The starting design is a 122-residue nanobody that sits against its target, a DUF2461 domain-containing protein from Bacteroidota, using all three CDRs and part of its framework. Nothing here is measured at the bench: the structures and every change in binding are a model's predictions.

Target sequence: MLQIKTLEFLKSLSQNNDKTWFDAHRNEYAQAKNDFELFVSRVLEGLADIDSSLAEVKAKDCIFRIFRDVRFSKDKTPYKTHFGAYLSRGGRKFFGAGYYLHIEADGKSIGGGGLWMPESALLKKVRQEIDYNFEAFQSIIQAHSFKKYFPAFEGEKLKSLPQGYTADNPAIEYLKLKNFATVSHLPDQTLTSEKCLHTYLEIFSALKPLVDFLNKALD

Starting nanobody: QVQLQESGGGLVQAGGSLRLSCAVSGSDLSLFTAGWYRQAPGKQREFVASITDDGVIYYRDSVKGRFTISRDNAKNTVYLQMNSLKPEDTAVYYCNALLTDEEDEEVDYEYWGQGTQVTVSS

In silico complex, binder last:
């Protein structure tokens, strides 16, 4: 489980998102970051039993930085208000599908994953696999265990048909996806409870068939 | 030393496509915001696209919908897919990588490639 102080830090950061405040609270940041890293390590240990490709993955290789690049954003706040980790056999370096862990105050935490913003060559491969193996794909996303946690895919779709596919293709609404990522939201109470680790592992176990399908497509 | 090397430029007819690549060596690309800039003769260098370490993407308005930035962290490579090219897109394209210092976010480590020429004929 996460310490209450970790969520309290993220909430305070969201309310005081500037360098002066952050510099004054760097001890709290360091404690919260360490708590998050230890938690990610425990998730990776449990996840390795579910997905053996993660057996040698270290938490430090999965964790994103807290600093925002605000140069091109309308929102100029310098810090992310969450801790995030991408859990895959190459950590942040893996180009394929993986698991995403995101801790944010005020009920904004999520667990999920899949394939986010894939480059065009990868996207073509995934579309080919969904088209060719649509029954298998439907079986995954229509399973009770999957639907319990994952109501919809994230992100925008194409407005038009993807090149090479027609409107009468039975998979067409999935072929229009730009991302194959899905999430489940967790309340703050769960994150600070002894159920936290188990809940994330249940979410990731439910996601694994999709991660496997997507990674097979990219092989 | 961190080095960035662009490739994939060339001559293309208007309406055509090119894919630029930027290979990063000497550091782990997954830590960086990566981006593309361009400079036409006699003009200032201008922003084209960027992708943050956690996948947030920004585009210059004039290329939005035509260009797609992406990254493959396993290959330490950033891409720019350029579709529906126009003569106005003619420029030297530069890869950029930015890493904010973890201890002092007022300090940035910024790296540039040497550039690759893109020429769009009418």
């Amino acid at each position: 489980m996460l310490q209450i102080k970790t969520l309290e830090f993220l909430k305070s950061l969201s309310q005081n998102n500037d360098k002066t405040w952050f510099d004054a609270h760097r001890n709290e940041y360091a404690q919260a970051k360490n708590d998050f890293e230890l938690f990610v390590s425990r998730v990776l240990e449990g996840l390795a039993d579910i997905d053996s490709s993660l057996a040698e993955v270290k938490a430090k290789d999965c964790i994103f930085r807290i600093f925002r690049d605000v140069r091109f954003s309308k929102d100029k706040t310098p810090y992310k208000t969450h801790f995030g980790a991408y859990l895959s056999r190459g950590g942040r370096k893996f180009f394929g599908a993986g698991y995403y862990l995101h801790i944010e105050a005020d009920g904004k935490s999520i667990g999920g994953g899949g394939l986010w913003m894939p480059e065009s060559a990868l996207l073509k491969k995934v579309r080919q696999e969904i088209d060719y193996n649509f029954e298998a794909f439907q079986s995954i996303i229509q399973a009770h265990s999957f639907k319990k946690y994952f109501p919809a895919f994230e992100g925008e779709k194409l407005k038009s048909l993807p090149q090479g596919y027609t409107a009468d293709n039975p998979a067409i609404e999935y072929l229009k996806l730009k991302n194959f990522a899905t999430v489940s939201h967790l309340p703050d109470q769960t994150l600070t409870s002894e159920k936290c680790l188990h809940t994330y592992l249940e979410i990731f176990s439910a996601l694994k068939p999709l991660v496997d399908f997507l990674n097979k497509a990219l092989d | 030393q961190v080095q960035l090397q662009e490739s994939g430029g060339g001559l293309v007819q208007a309406g055509g496509s090119l894919r630029l690549s930027c290979a990063v060596s000497g550091s782990d690309l997954s830590l960086f915001t990566a981006g593309w800039y361009r400079q036409a003769p006699g003009k200032q260098r201008e922003f084209v696209a960027s992708i943050t370490d956690d996948g947030v993407i920004y585009y210059r308005d004039s290329v939005k919908g035509r260009f797609t930035i992406s990254r493959d962290n396993a290959k330490n490579t950033v891409y720019l897919q350029m579709n529906s090219l126009k003569p106005e897109d003619t420029a030297v394209y530069y890869c950029n990588a930015l890493l904010t210092d973890e201890e002092d976010e007022e300090v940035d480590y910024e790296y540039w490639g040497q550039g690759t020429q893109v020429t769009v004929s009418s």

Residues are numbered sequentially along each chain, not by an antibody scheme. The site is mostly loops, rich in basic and aromatic side chains. In CDR1, D28 forms a salt bridge with target R92, and T33 hydrogen-bonds to target D69. In CDR2, D53 and D54 pair with target K80, while S50 and Y58 join framework F47 around target F72. In CDR3, E105 pairs with target K19 and R26, and E110 with target R71. Each step mutates the best design so far, called the parent.

## Step 1: S30→I

With S30→I in CDR1, predicted binding is stronger. The serine rests against target R92, whereas the isoleucine lies against target F94. A branched hydrocarbon suits an aromatic neighbour, which may explain the gain, even though framework N73 loses its hydrogen bond to the backbone of target R92. This design becomes the parent.

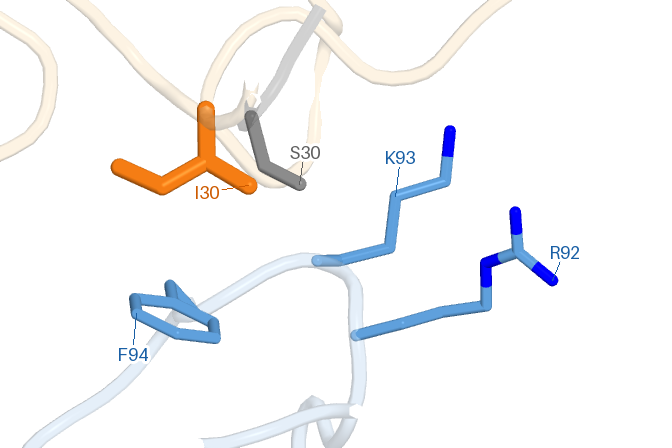
S30→I beside target R92, K93 and F94, with the old side chain in gray, the new one in orange and target residues in blue. Each close-up shows one of several predicted models, with close polar atoms joined by dashes; the text counts only contacts that most of the models share.

## Step 2: F32→R

The CDR1 mutation F32→R is expected to hurt. The phenylalanine has no consistent partner on the target. The arginine reaches target D69 and hydrogen-bonds to the backbone of target F67 and R68, but it also brings a positive charge up against target R65. The nanobody shifts, and its D28 loses salt bridges with target R92 and K93. These costs seem to outweigh the new bonds, and the parent stays.

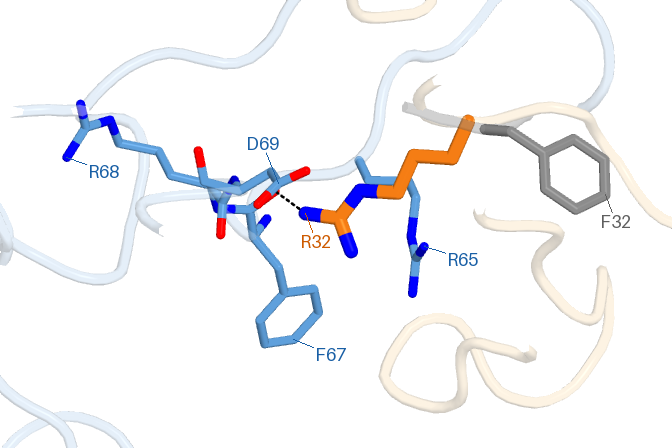
F32→R with target R65, F67, R68 and D69.

## Step 3: E105→Q

Predicted affinity falls with E105→Q in CDR3. Glutamine keeps the glutamate's contacts with target F67 and Y79, including the hydrogen bond to the tyrosine. Being neutral, it escapes the repulsion from target D23 but gives up the salt bridge with target R26. In this pose, that bridge appears to be worth more than the relief. The mutation is dropped.

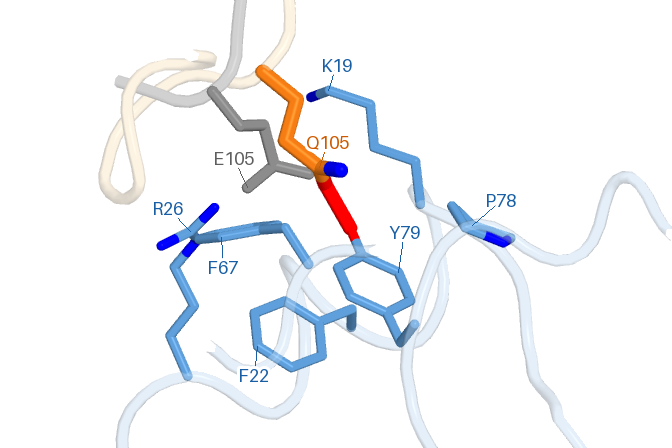
E105→Q among target K19, F22, R26, F67, P78 and Y79.

## Step 4: F32→R, G55→F and D101→E

Together, F32→R in CDR1, G55→F in CDR2 and D101→E in CDR3 give a predicted gain. Where the glycine only grazes target W116 and M117, the phenylalanine settles against both and also reaches target F94. Binder R32 lies along target R65, close to the like charges of that residue and target R92. Binder E101 has no lasting contact, and the aspartate before it only brushes target R65 and F67.

The pose moves, again costing D28 its salt bridges, while binder D104 gains a hydrogen bond to target Y29. Filling a hydrophobic patch is an appealing explanation, but this step cannot divide the credit among the mutations. All three pass into the new parent.

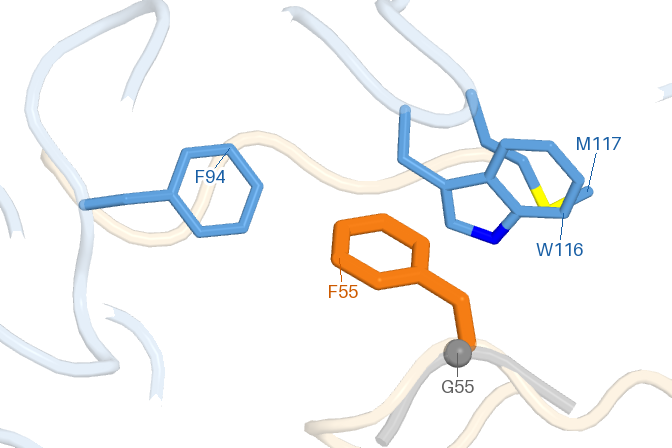
G55→F with target F94, W116 and M117.

## Step 5: D54→Q

After D54→Q in CDR2, the nanobody is less likely to bind, by the model. Both side chains lie against target F64, but the aspartate's salt bridge with target K80 becomes a hydrogen bond from a neutral amide. No other contact changes, so the lost charge is the likely cause. The parent keeps D54.

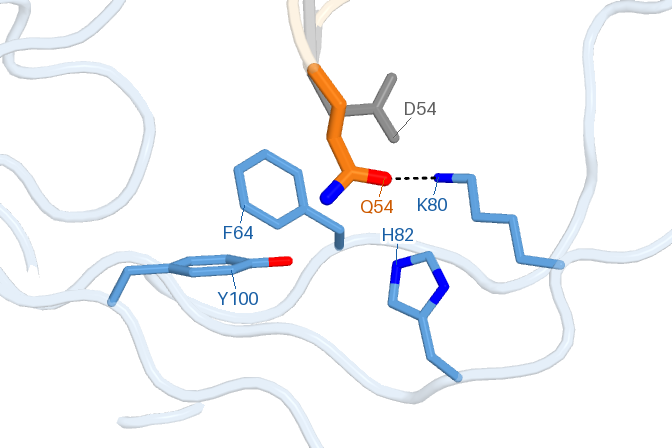
D54→Q near target F64, K80, H82 and Y100.

## Step 6: E105→Q

Made on the current parent, E105→Q is expected to help. CDR3 now sits differently than in step 3: binder E106 holds the salt bridge with target R26, and position 105 contributes only a backbone hydrogen bond to target R65, which glutamine preserves. Removing the charge therefore breaks no salt bridge.

The source of the benefit is less clear, though binder A74 gains contact with target F95 and binder D104 rests against target Y29. A mutation's effect can depend on the job its residue holds in a particular pose. Q105 is carried forward.

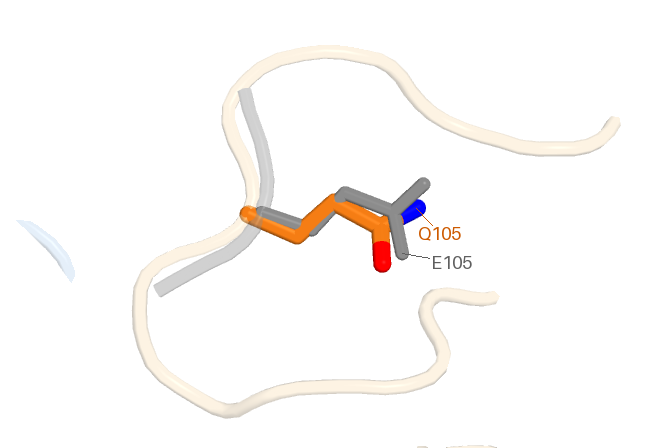
E105→Q, with no target residue near enough to be drawn.

## Step 7: Y58→R

Y58→R in CDR2 brings a predicted loss. The tyrosine lies against target F72 and S73. Arginine still reaches F72, but leaves S73 and places its charge near target R68. Elsewhere, binder E103 loses a salt bridge with target K33, while binder E106 gains one with target K19. Trading a ring for a positive charge on this basic loop probably accounts for the result, and Y58 stays.

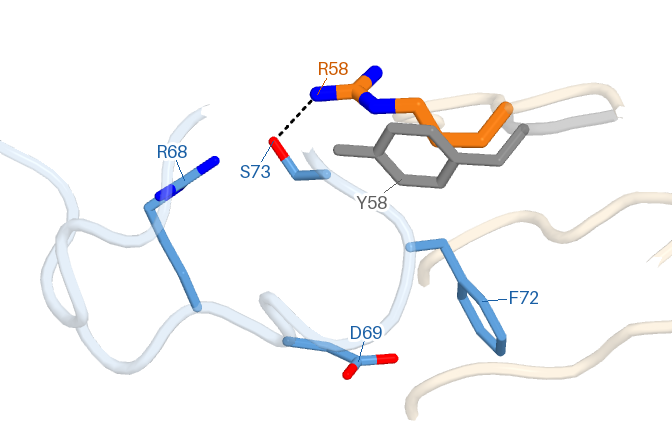
Y58→R with target R68, D69, F72 and S73.

## Step 8: E106→I

Predicted binding is much weaker with E106→I in CDR3. Isoleucine maintains the contact with target F67 but cannot replace the glutamate's salt bridge with target R26. A new bridge between binder E103 and target R92 does not compensate. Read alongside step 3, this suggests that R26 needs an acidic partner, whichever CDR3 position supplies it. The parent is unchanged.

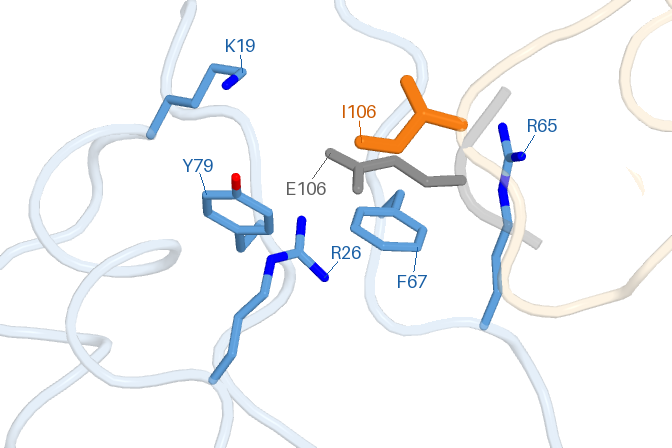
E106→I among target K19, R26, R65, F67 and Y79.

## Step 9: F55→G

When F55→G restores the original CDR2 glycine, predicted affinity falls sharply. Without the ring, position 55 hardly meets target W116 and M117, and salt bridges rearrange in CDR3 without making up the loss. Because R32 and E101 remain, this step isolates one mutation from step 4 and shows that the parent relies on F55, presumably to cover that hydrophobic surface. The phenylalanine is retained.

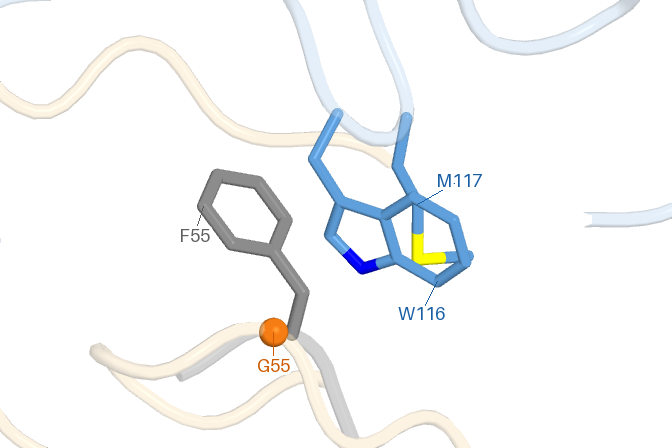
F55→G beside target W116 and M117.

## Step 10: D54→M, I57→Y and L98→R

Combining D54→M and I57→Y in CDR2 with L98→R in CDR3 produces a large predicted loss. The model cannot place this variant reliably, so only the old contacts can guide us. Methionine removes the charge paired with target K80, tyrosine adds bulk beside target M117, and arginine puts a positive charge where leucine meets target R71. Any of these could be responsible, and none is kept.

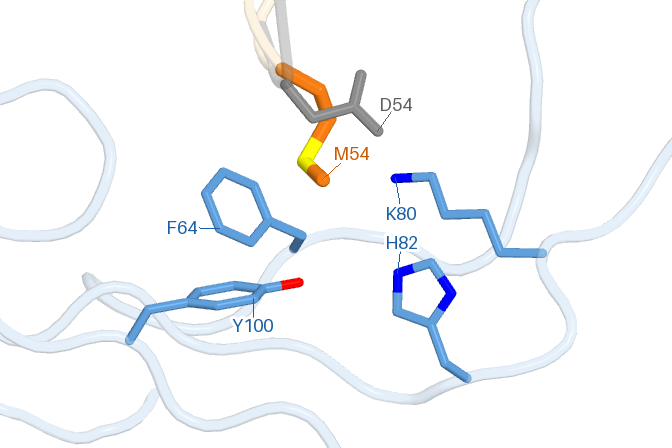
D54→M with target F64, K80, H82 and Y100.

## Step 11: T52→I

T52→I in CDR2 is expected to hurt badly. The threonine makes only glancing contact with target D69, yet the variant has no dependable docked structure. The contacts do not explain this. The small polar side chain may support the shape of CDR2 or fit a tight space, but that is conjecture. T52 remains.

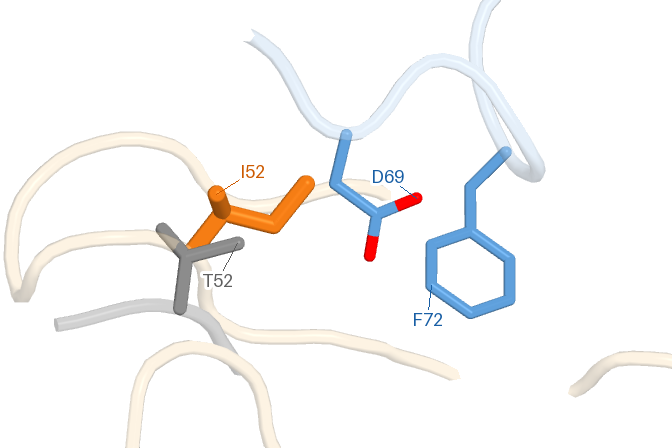
T52→I near target D69 and F72.

## Step 12: S50→N, D54→S and E106→I

With S50→N and D54→S in CDR2 plus E106→I in CDR3, the design is far less likely to bind, by the model. Its placement is too uncertain to read new contacts. It lacks the acids that pair with target K80 and R26, consistent with the predicted losses in steps 5 and 8. The effect of asparagine beside target F72 cannot be separated out. The parent stands.

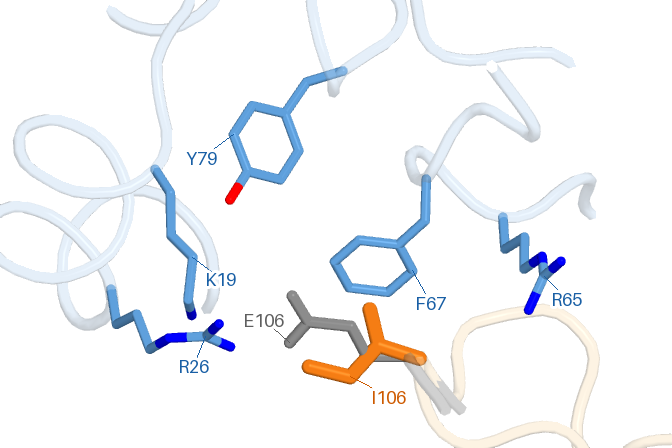
E106→I with target K19, R26, R65, F67 and Y79, the variant being overlaid on the parent's pose.

## Step 13: Y58→F

Y58→F in CDR2 leaves predicted binding about the same. Phenylalanine meets target F72 and S73 as tyrosine does, and framework N73 regains its hydrogen bond to the backbone of target R92. Together with step 7, this suggests that the ring matters and the hydroxyl is dispensable. With no clear gain, the parent keeps its tyrosine.

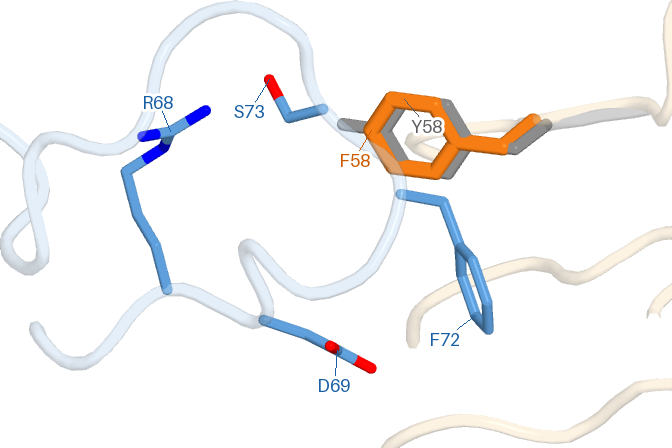
Y58→F with target R68, D69, F72 and S73.

## Step 14: T52→Y, I57→V and D104→I

Predicted affinity falls steeply when T52→Y and I57→V in CDR2 accompany D104→I in CDR3. The model finds no trustworthy arrangement for the complex. Position 52 again receives a larger, less polar side chain, valine shortens the residue touching target M117, and isoleucine cannot make the aspartate's side-chain hydrogen bond to target Y29. The blame cannot be assigned to any one mutation, and all three are discarded.

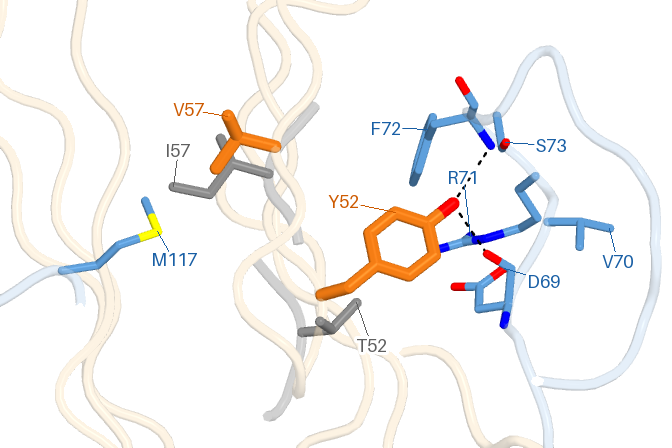
T52→Y and I57→V with target D69, V70, R71, F72, S73 and M117.

## What the target asks of a binder

The best design is the parent from step 6, carrying S30→I, F32→R, G55→F, D101→E and E105→Q. Its predicted binding is much stronger than that of the starting nanobody, and the model is confident in its interface.

Final nanobody: QVQLQESGGGLVQAGGSLRLSCAVSGSDLILRTAGWYRQAPGKQREFVASITDDFVIYYRDSVKGRFTISRDNAKNTVYLQMNSLKPEDTAVYYCNALLTEEEDQEVDYEYWGQGTQVTVSS

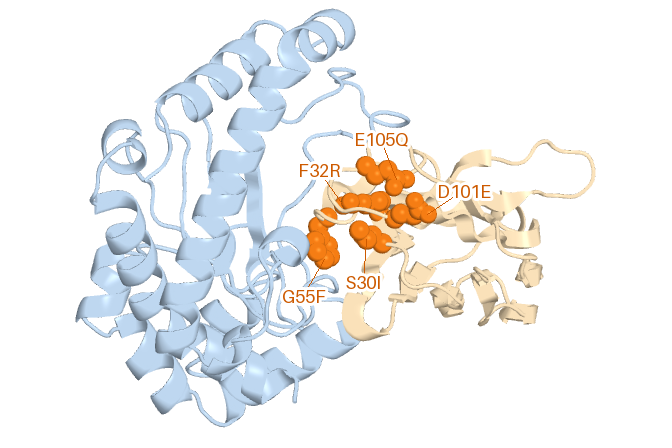
The final complex, with the target in pale blue, the nanobody in pale orange and side chains that differ from the start as orange spheres.

The predictions favor hydrophobic contact in CDR2, supported by well-placed acids. They call for a phenylalanine at binder position 55 against target W116 and M117, and an aromatic ring at 58 against target F72 and S73. Acids belong at binder position 54 for target K80 and, in the final pose, at 106 for target R26. Isoleucine is preferred to serine at 30, and position 105 can be neutral once 106 serves R26. The individual value of binder R32 and E101 in this design remains unresolved.

The predictions argue against removing those paired acids, stripping the ring from 55, placing arginine at 58 near target R68, or replacing the small polar T52 with something bulkier and more hydrophobic.